Side-chain substitutions in a minibinder against a Pseudomonas GCN5-like N-acetyltransferase

The binder covers a patch of β-strands and neighbouring loops on a GCN5-like N-acetyltransferase from Pseudomonas, where aromatic side chains lie among acidic and basic ones. All structures and binding outcomes described here are computed rather than measured.

Target sequence: MAECILMRKALPLAYAPVHWPPGIELRPWNAGRAQAVLALLLSVQQLEAGTQVVSWLQQLAHDAEFDPRLCRLAYDQHGLVGFAMGWTSSFIRHLVVRTDARQQGLGTALLHDLLNVYRYRDEGFVDLTLLADNTDALRLYAKAGMIEVRRYTP

Starting 65-residue binder: MIEKFKDEAEFYRYMRRQLKKYKKDKGKNPSDEDVLKIFNEAKPYLPPRIVKRFNKEEVFRVFLV

Predicted structure:
């Protein structure tokens, strides 16, 4: 059975530079964009198959840690291409890039952008969990300076 | 009342919220004793397989930051 890893970055005082690929634009969260975000999350299996937008929005609205300002939506000329979301407890929930747009640095840019949002909010550290066999994400997080704090079996 | 935690990640989020609330309410970081108190209050709601993976050293390593 695959293990899970808790990773952590202690946030430095300085903001990290964010290098967006050409043609990328951030847009704020709103409910009108929820269907595109849900489709992206489903396409990379970050939510259970069959999740419907109304029920997902209700789950977010009832979670005390949901904050639209911690939702980072990256658009290219074809639509939503990347999404990062964190909880107010300094915990990253989602970091995804549309599969046809990978290997262009967008994942790194989204990560640093979200870490900078947490830094702006005066957070001391940021955590996330992931499956240990997700070697691409592990490499991305380790390169960003995240370290393993704990491994556990779900 | 504390909700039951289905996985370790939900427990991590809960502990983060409690420690952040402590800092906001008290104007200072929680001590070792405060972290242990908060963990022990949440511990009965953890599945036994998760509880047995936390000794005092682990609690501090994960939550005393």
């Amino acid at each position: 059975m695959a293990e899970c890893i808790l990773m952590r970055k202690a946030l430095p005082l300085a903001y990290a530079p964010v290098h967006w690929p050409p043609g990328i634009e951030l847009r704020p969260w709103n409910a009108g964009r929820a269907q595109a975000v849900l489709a992206l999350l489903l396409s990379v299996q970050q939510l259970e198959a069959g999740t419907q937008v109304v029920s997902w929005l209700q789950q977010l609205a009832h979670d005390a840690e949901f904050d639209p300002r911690l939702c980072r939506l990256a658009y290219d000329q074809h639509g939503l291409v990347g999404f990062a979301m964190g909880w107010t407890s300094s915990f990253i929930r989602h970091l995804v890039v549309r599969t046809d747009a990978r290997q262009q640095g967008l994942g790194t840019a989204l990560l640093h952008d979200l870490l900078n949002v947490y830094r702006y909010r005066d957070e001391g550290f940021v955590d996330l969990t992931l499956l240990a066999d997700n070697t691409d994400a592990l490499r991305l997080y380790a390169k960003a300076g995240m370290i393993e704090v704990r491994r556990y079996t779900p | 009342m504390i909700e039951k935690f289905k996985d370790e990640a939900e427990f991590y989020r809960y502990m983060r919220r409690q420690l952040k609330k402590y800092k906001k309410d008290k104007g200072k970081n929680p001590s070792d004793e405060d972290v242990l108190k908060i963990f022990n209050e949440a511990k009965p709601y953890l599945p036994p397989r998760i509880v047995k993976r936390f000794n005092k050293e682990e609690v501090f390593r994960v939550f005393l930051v």

The target's strands present Leu6, Trp87, Phe91, Phe125 and Tyr152 alongside the charged Arg8, Asp127 and Arg150, while its loops supply Asp63, Glu65 and Glu123. The binder meets this surface mainly through helix 1, with further contacts from helices 3 and 4 and nearby loops. Each trial modifies the best design so far and is compared with it.

1. R49K alters binder Arg49, which grazes target Thr153 and Pro154, and V65D alters the terminal Val65, which rests on target Phe125. Predicted binding is weaker, and the starting design stays. Lys49 hydrogen-bonds to the backbone of target Pro154, but Asp65 hardly reaches Phe125, perhaps because a carboxylate is a poor partner for an aromatic face.

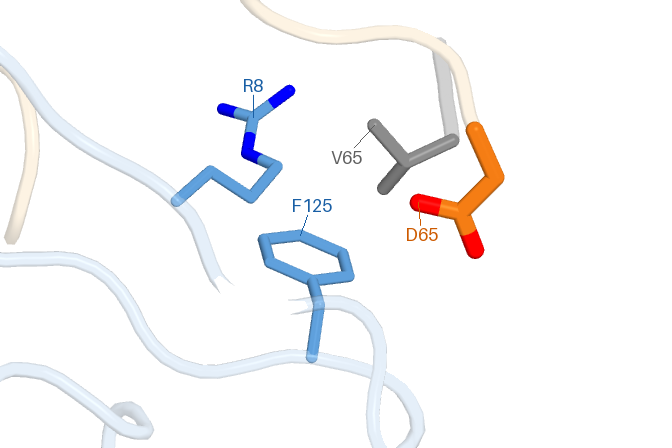
V65D near target Arg8 and Phe125, with the old side chain gray, the new one orange and target residues blue. These views use one predicted model apiece and draw its polar contacts as dashes; the text counts only contacts that most of the models share.

2. R13H and R16K both lie in helix 1. Binder Arg13 forms salt bridges with target Asp63 and Glu65 and lies against Trp87 and Phe91; binder Arg16 pairs with target Asp127 and touches Phe125, close to Arg8. The substitutions are predicted to weaken binding greatly and are dropped. The variant cannot be placed reliably, possibly because the short, mostly neutral histidine cannot sustain the salt bridges.

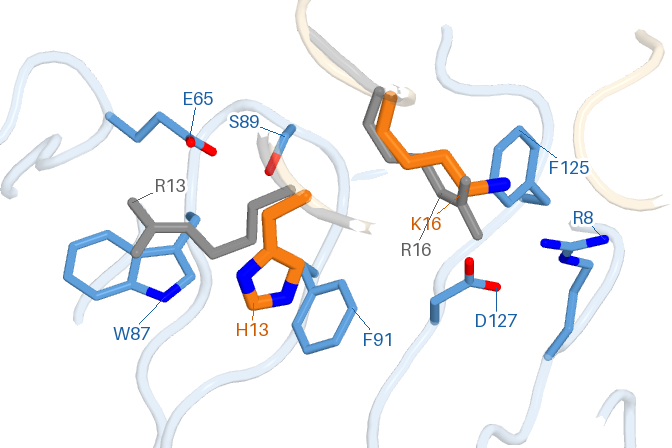
R13H and R16K laid onto the earlier pose, near target Glu65, Trp87, Phe91 and Asp127.

3. R17D reverses the charge of binder Arg17, the helix 1 partner of target Glu65, while V65W enlarges the residue touching target Phe125. Predicted binding is much weaker, and neither is kept. No dependable complex emerges, though repulsion between the new aspartate and Glu65 is a plausible cause.

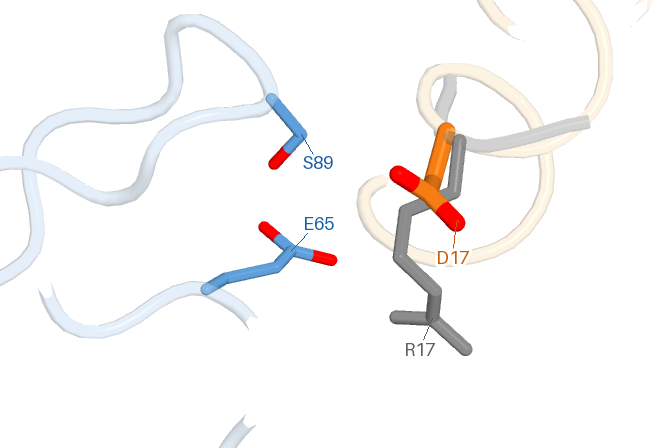
R17D beside target Glu65 and Ser89.

4. R53G removes a helix 3 side chain that hydrogen-bonds to the backbone of target Thr153, and R61K shortens a helix 4 residue that skims target Arg8 and Val149. The pair is predicted to strengthen binding and is carried forward. The backbone of binder Gly53 now hydrogen-bonds to target Arg150, while Lys61 touches target Val149 and bonds to its backbone. Binder Arg13 also settles against target Glu65. The smaller residues may allow a closer fit, although their contributions cannot be separated.

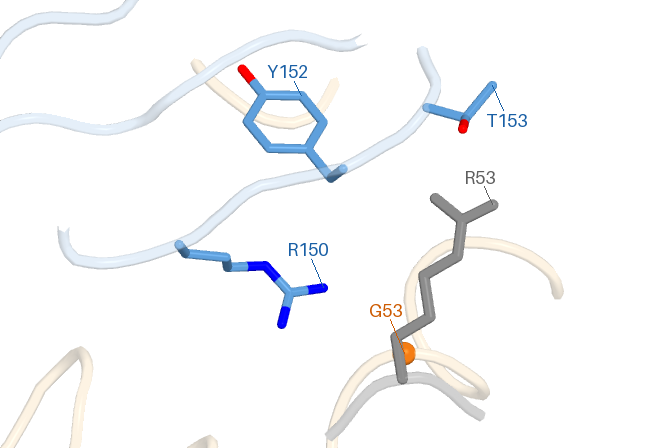
R53G with target Arg150, Tyr152 and Thr153.

5. F54W and V62W replace the binder's loop residue Phe54 and helix 4 residue Val62. Both lie against target Arg150, and the Val62 backbone hydrogen-bonds to target Arg8. Binding is predicted to be far weaker, so both are discarded. With no reliable structure, crowding by the bulky indoles around Arg150 remains an inference.

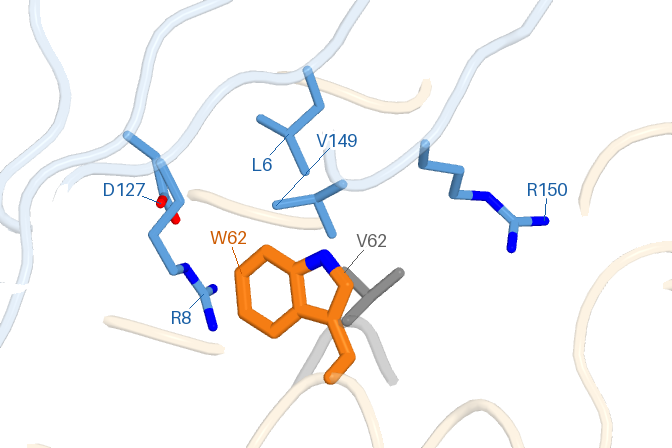
V62W among target Leu6, Arg8, Val149 and Arg150.

6. A9V enlarges a helix 1 alanine touching target Phe91, and V65M lengthens the valine that now contacts target Arg8 and Phe125. Predicted binding is essentially unchanged, and neither is adopted. Val9 adds contact with target Thr129, whereas Met65 keeps Phe125 but loses Arg8; these differences may be negligible or may cancel.

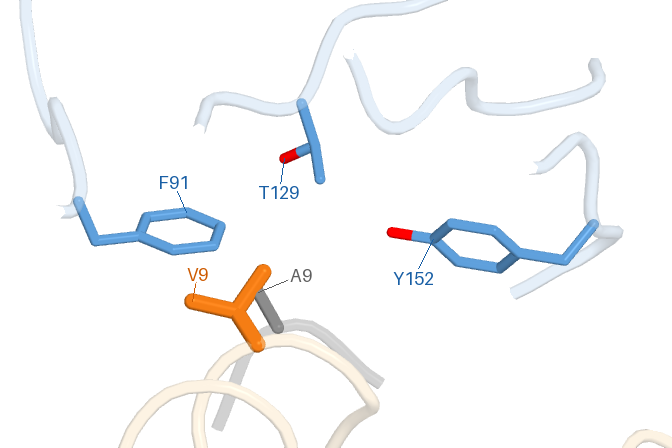
A9V beside target Phe91, Thr129 and Tyr152.

7. Y12V is combined with R16K in helix 1. Binder Tyr12 spreads over target Leu6, Phe91, Thr129, Arg150 and Tyr152 and hydrogen-bonds to Arg150, while Arg16 pairs with target Asp127 near the like-charged Arg8. Predicted binding is stronger, making this the best design so far. Val12 touches only target Phe91. Lys16 retains target Asp127 and Phe125 and hydrogen-bonds to the backbone at Ser89 and Ser90. Elsewhere, binder Glu8 leans against target Arg150, and binder Lys20 loses its bond to target Thr88. The lysine's new bonds and reduced repulsion may outweigh the lost contacts, or the tyrosine may have fitted poorly. The result also points to R13H as the likelier problem in trial 2.

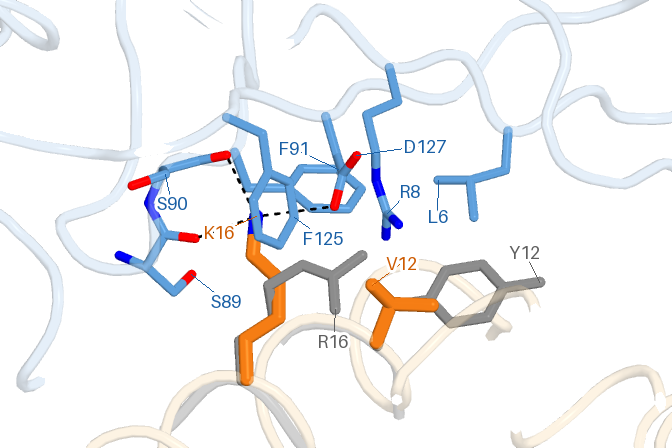
Y12V and R16K with target Ser89, Ser90, Phe91 and Asp127.

8. F11L changes a helix 1 residue with no persistent target contact, V12I extends the valine on target Phe91, and F54Y adds a hydroxyl to the ring against target Arg150. Together they strengthen predicted binding, and all are retained. Ile12 reaches target Leu6 as well as Phe91, Tyr54 hydrogen-bonds to Arg150, and binder Lys16 nestles against target Ser90 and Asp127. Better nonpolar filling and the added bond probably help, but no substitution is tested alone.

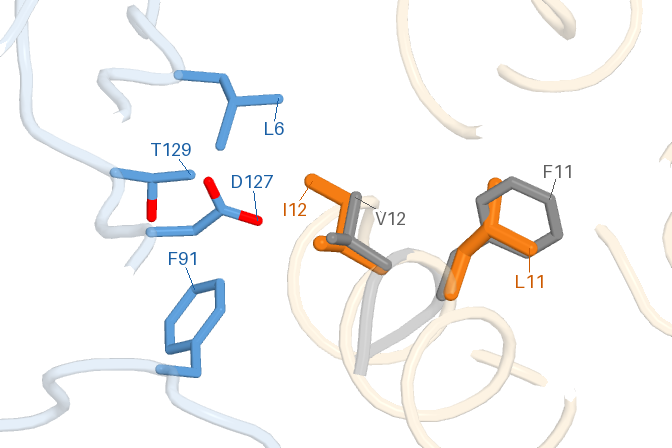
V12I and F11L with target Leu6, Phe91, Asp127 and Thr129.

9. I12Y restores tyrosine where isoleucine touches target Leu6 and Phe91, and V62L lengthens the valine beside target Arg8 and Arg150. The variant has much weaker predicted binding and is set aside. Tyr12 regains target Thr129, Tyr152 and the Arg150 hydrogen bond, while Leu62 keeps the valine's partners. The contacts therefore do not explain the loss; either larger side chain might introduce strain.

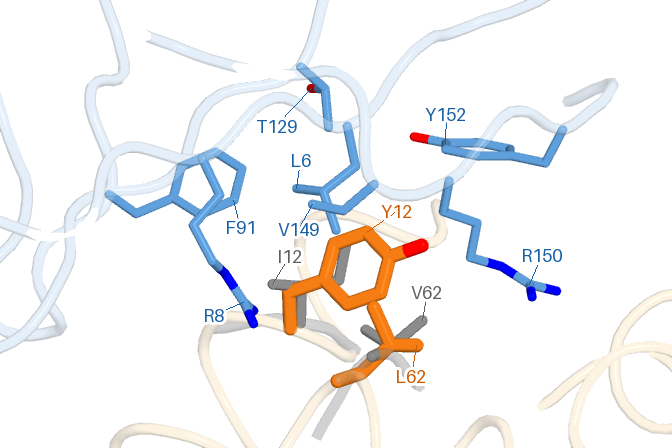
I12Y and V62L among target Leu6, Arg8, Phe91 and Arg150.

10. A9V, R17G and G53W alter, respectively, the alanine on target Phe91, the arginine paired with target Glu65 and the glycine bonded to target Arg150. They are predicted to weaken binding sharply, and none is kept. Val9 adds target Trp87 and Trp53 meets target Thr153, but Gly17 makes no lasting contact, and binder positions 53 and 54 both lose their hydrogen bonds to Arg150. Since A9V appears tolerated in trial 6, the lost polar interactions are the likelier cause.

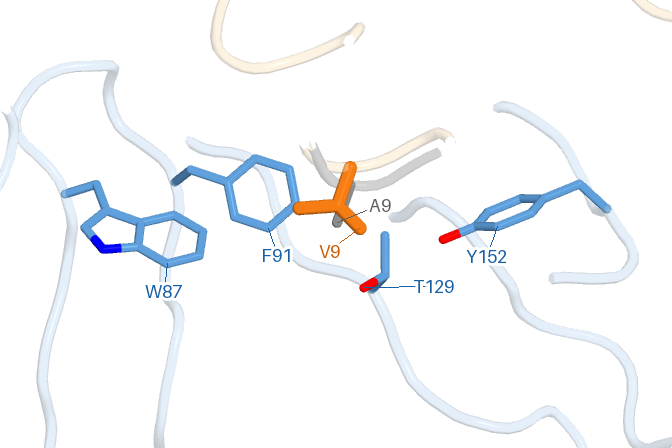
A9V near target Trp87, Phe91, Thr129 and Tyr152.

11. Y54H and E58R both affect partners of target Arg150, which hydrogen-bonds to binder Tyr54 and forms a salt bridge with Glu58 of helix 4. Predicted binding is far weaker, and the pair is rejected. The binder's position is uncertain, but replacing an acid with arginine next to Arg150 would be expected to turn attraction into repulsion.

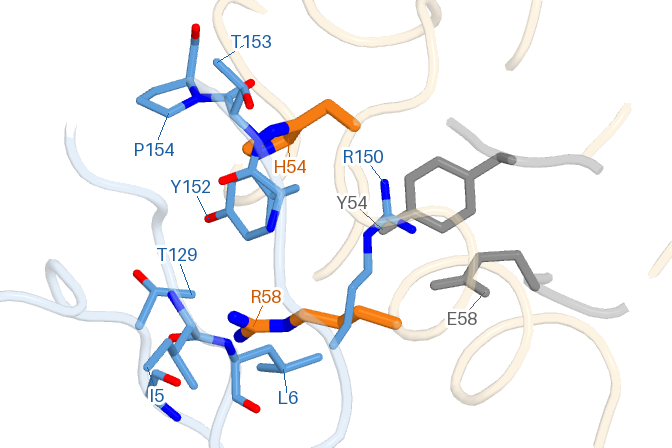
Y54H and E58R laid onto the earlier pose, near target Leu6, Arg150 and Tyr152.

12. E8L replaces the helix 1 glutamate that pairs with target Arg150 and touches Tyr152, and R17H replaces the partner of target Glu65. A large weakening of binding is predicted, so the best design so far stands. No trustworthy arrangement is found, plausibly because salt bridges are lost at separate points along the helix.

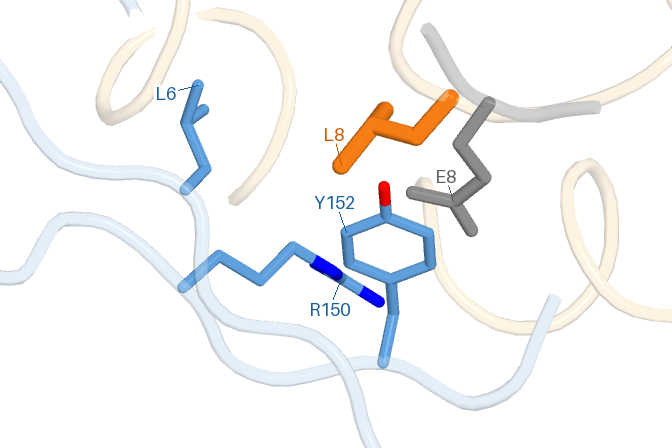
E8L beside target Leu6, Arg150 and Tyr152.

13. R13E and E58K reverse the binder charges facing target Asp63 and Glu65 at one site and target Arg150 at the other. Predicted binding is much weaker, and neither is carried forward. The complex is poorly defined even though the binder's net charge is preserved, which suggests that the placement of charges matters.

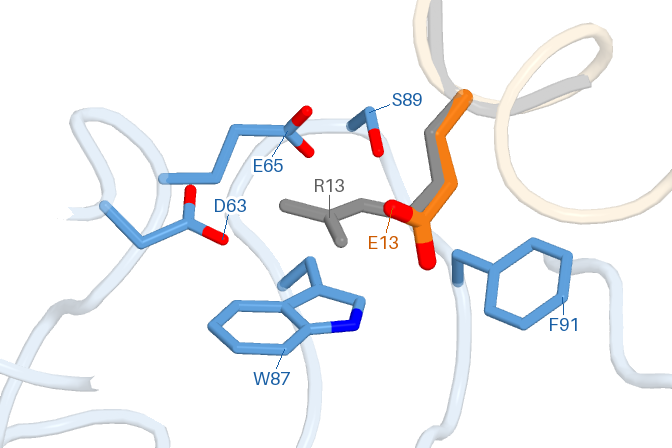
R13E laid onto the earlier pose, near target Asp63, Glu65, Trp87 and Phe91.

14. K16I replaces the lysine bonded to target Ser89, Ser90 and Asp127, and V62L alters the valine against target Arg150. These substitutions greatly weaken predicted binding and are dropped. Ile16 still touches target Ser89 and Phe125 but makes none of the polar bonds. Leu62 shifts to target Val149, and binder Arg49 gains a bond to the backbone of target Thr153. Losing the lysine's amine is a likely cost, although V62L, also present in trial 9, may contribute.

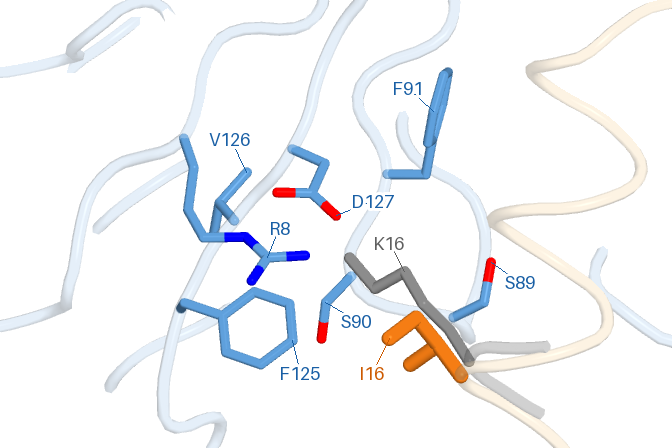
K16I among target Ser89, Ser90, Phe125 and Asp127.

15. A9V, at the contact with target Phe91, is paired with R49N, which shortens a helix 3 arginine now resting on target Pro154. Binding is predicted to stay about the same, and the design is left as it is. Val9 keeps Phe91, Asn49 only brushes target Thr153, and binder Lys16 sits less snugly against target Phe125 and Asp127. Both substituted positions appear fairly tolerant.

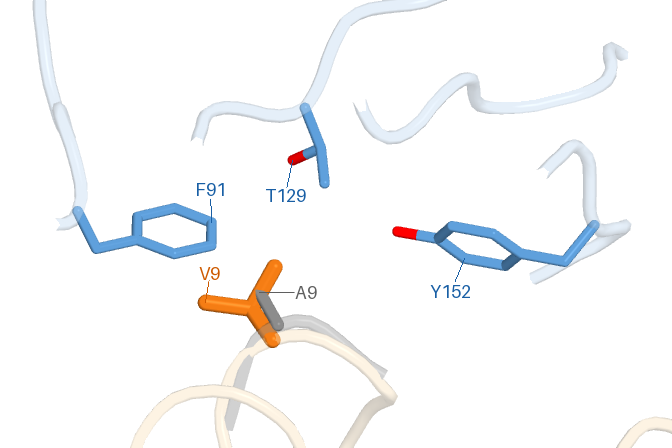
A9V with target Phe91, Thr129 and Tyr152.

16. E8Q neutralizes the glutamate paired with target Arg150, while R13E reverses the charge that engages target Asp63 and Glu65. Predicted binding is far weaker, and both are discarded. The variant has no well-defined placement; as in trial 13, an acid facing the target's acidic loop is probably unfavorable, though the share due to E8Q is unknown.

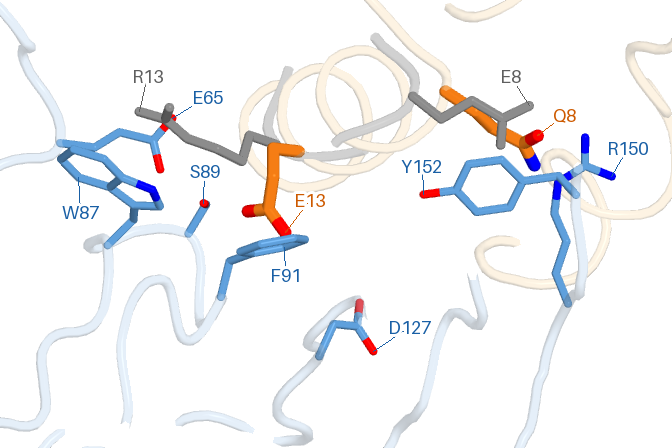
R13E and E8Q laid onto the earlier pose, near target Glu65, Trp87, Arg150 and Tyr152.

The best design overall comes from trial 8. It carries F11L, Y12I, R16K, R53G, F54Y and R61K, and its predicted binding is much stronger than that of the starting design, with a confidently modelled interface.

Final sequence: MIEKFKDEAELIRYMKRQLKKYKKDKGKNPSDEDVLKIFNEAKPYLPPRIVKGYNKEEVFKVFLV

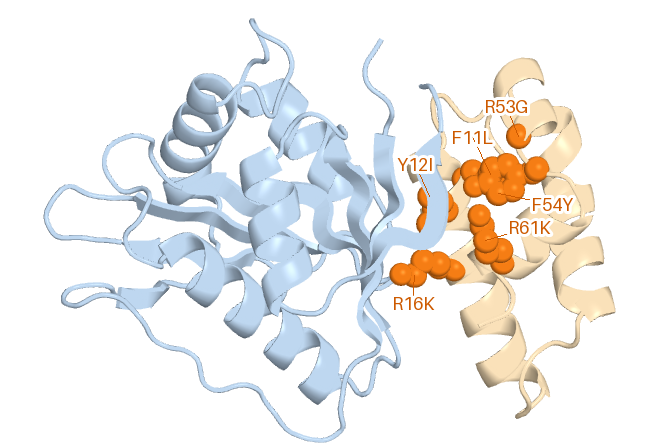
The final complex, with the target pale blue, the binder pale orange and side chains that differ from the start as orange spheres.

The predictions favor a binder whose helix 1 matches the target's charges locally: Arg13 and Arg17 against target Asp63 and Glu65, Lys20 against target Glu123, and Lys16 reaching target Asp127 and the backbone at Ser89 and Ser90. At binder position 12, a medium-sized aliphatic residue such as isoleucine suits target Leu6 and Phe91. Target Arg150 is the other focus, best served by binder acids at 8 and 58, glycine at 53, tyrosine at 54 and valine at 62, with Lys61 on the neighbouring target Val149. Binder positions 9, 49 and 65 appear to accept some variation. Because substitutions are tested in groups, these individual preferences are inferences, but the predictions consistently disfavor variants that remove or reverse the paired charges or add bulk at position 62, and they do not reliably reward more extensive contact.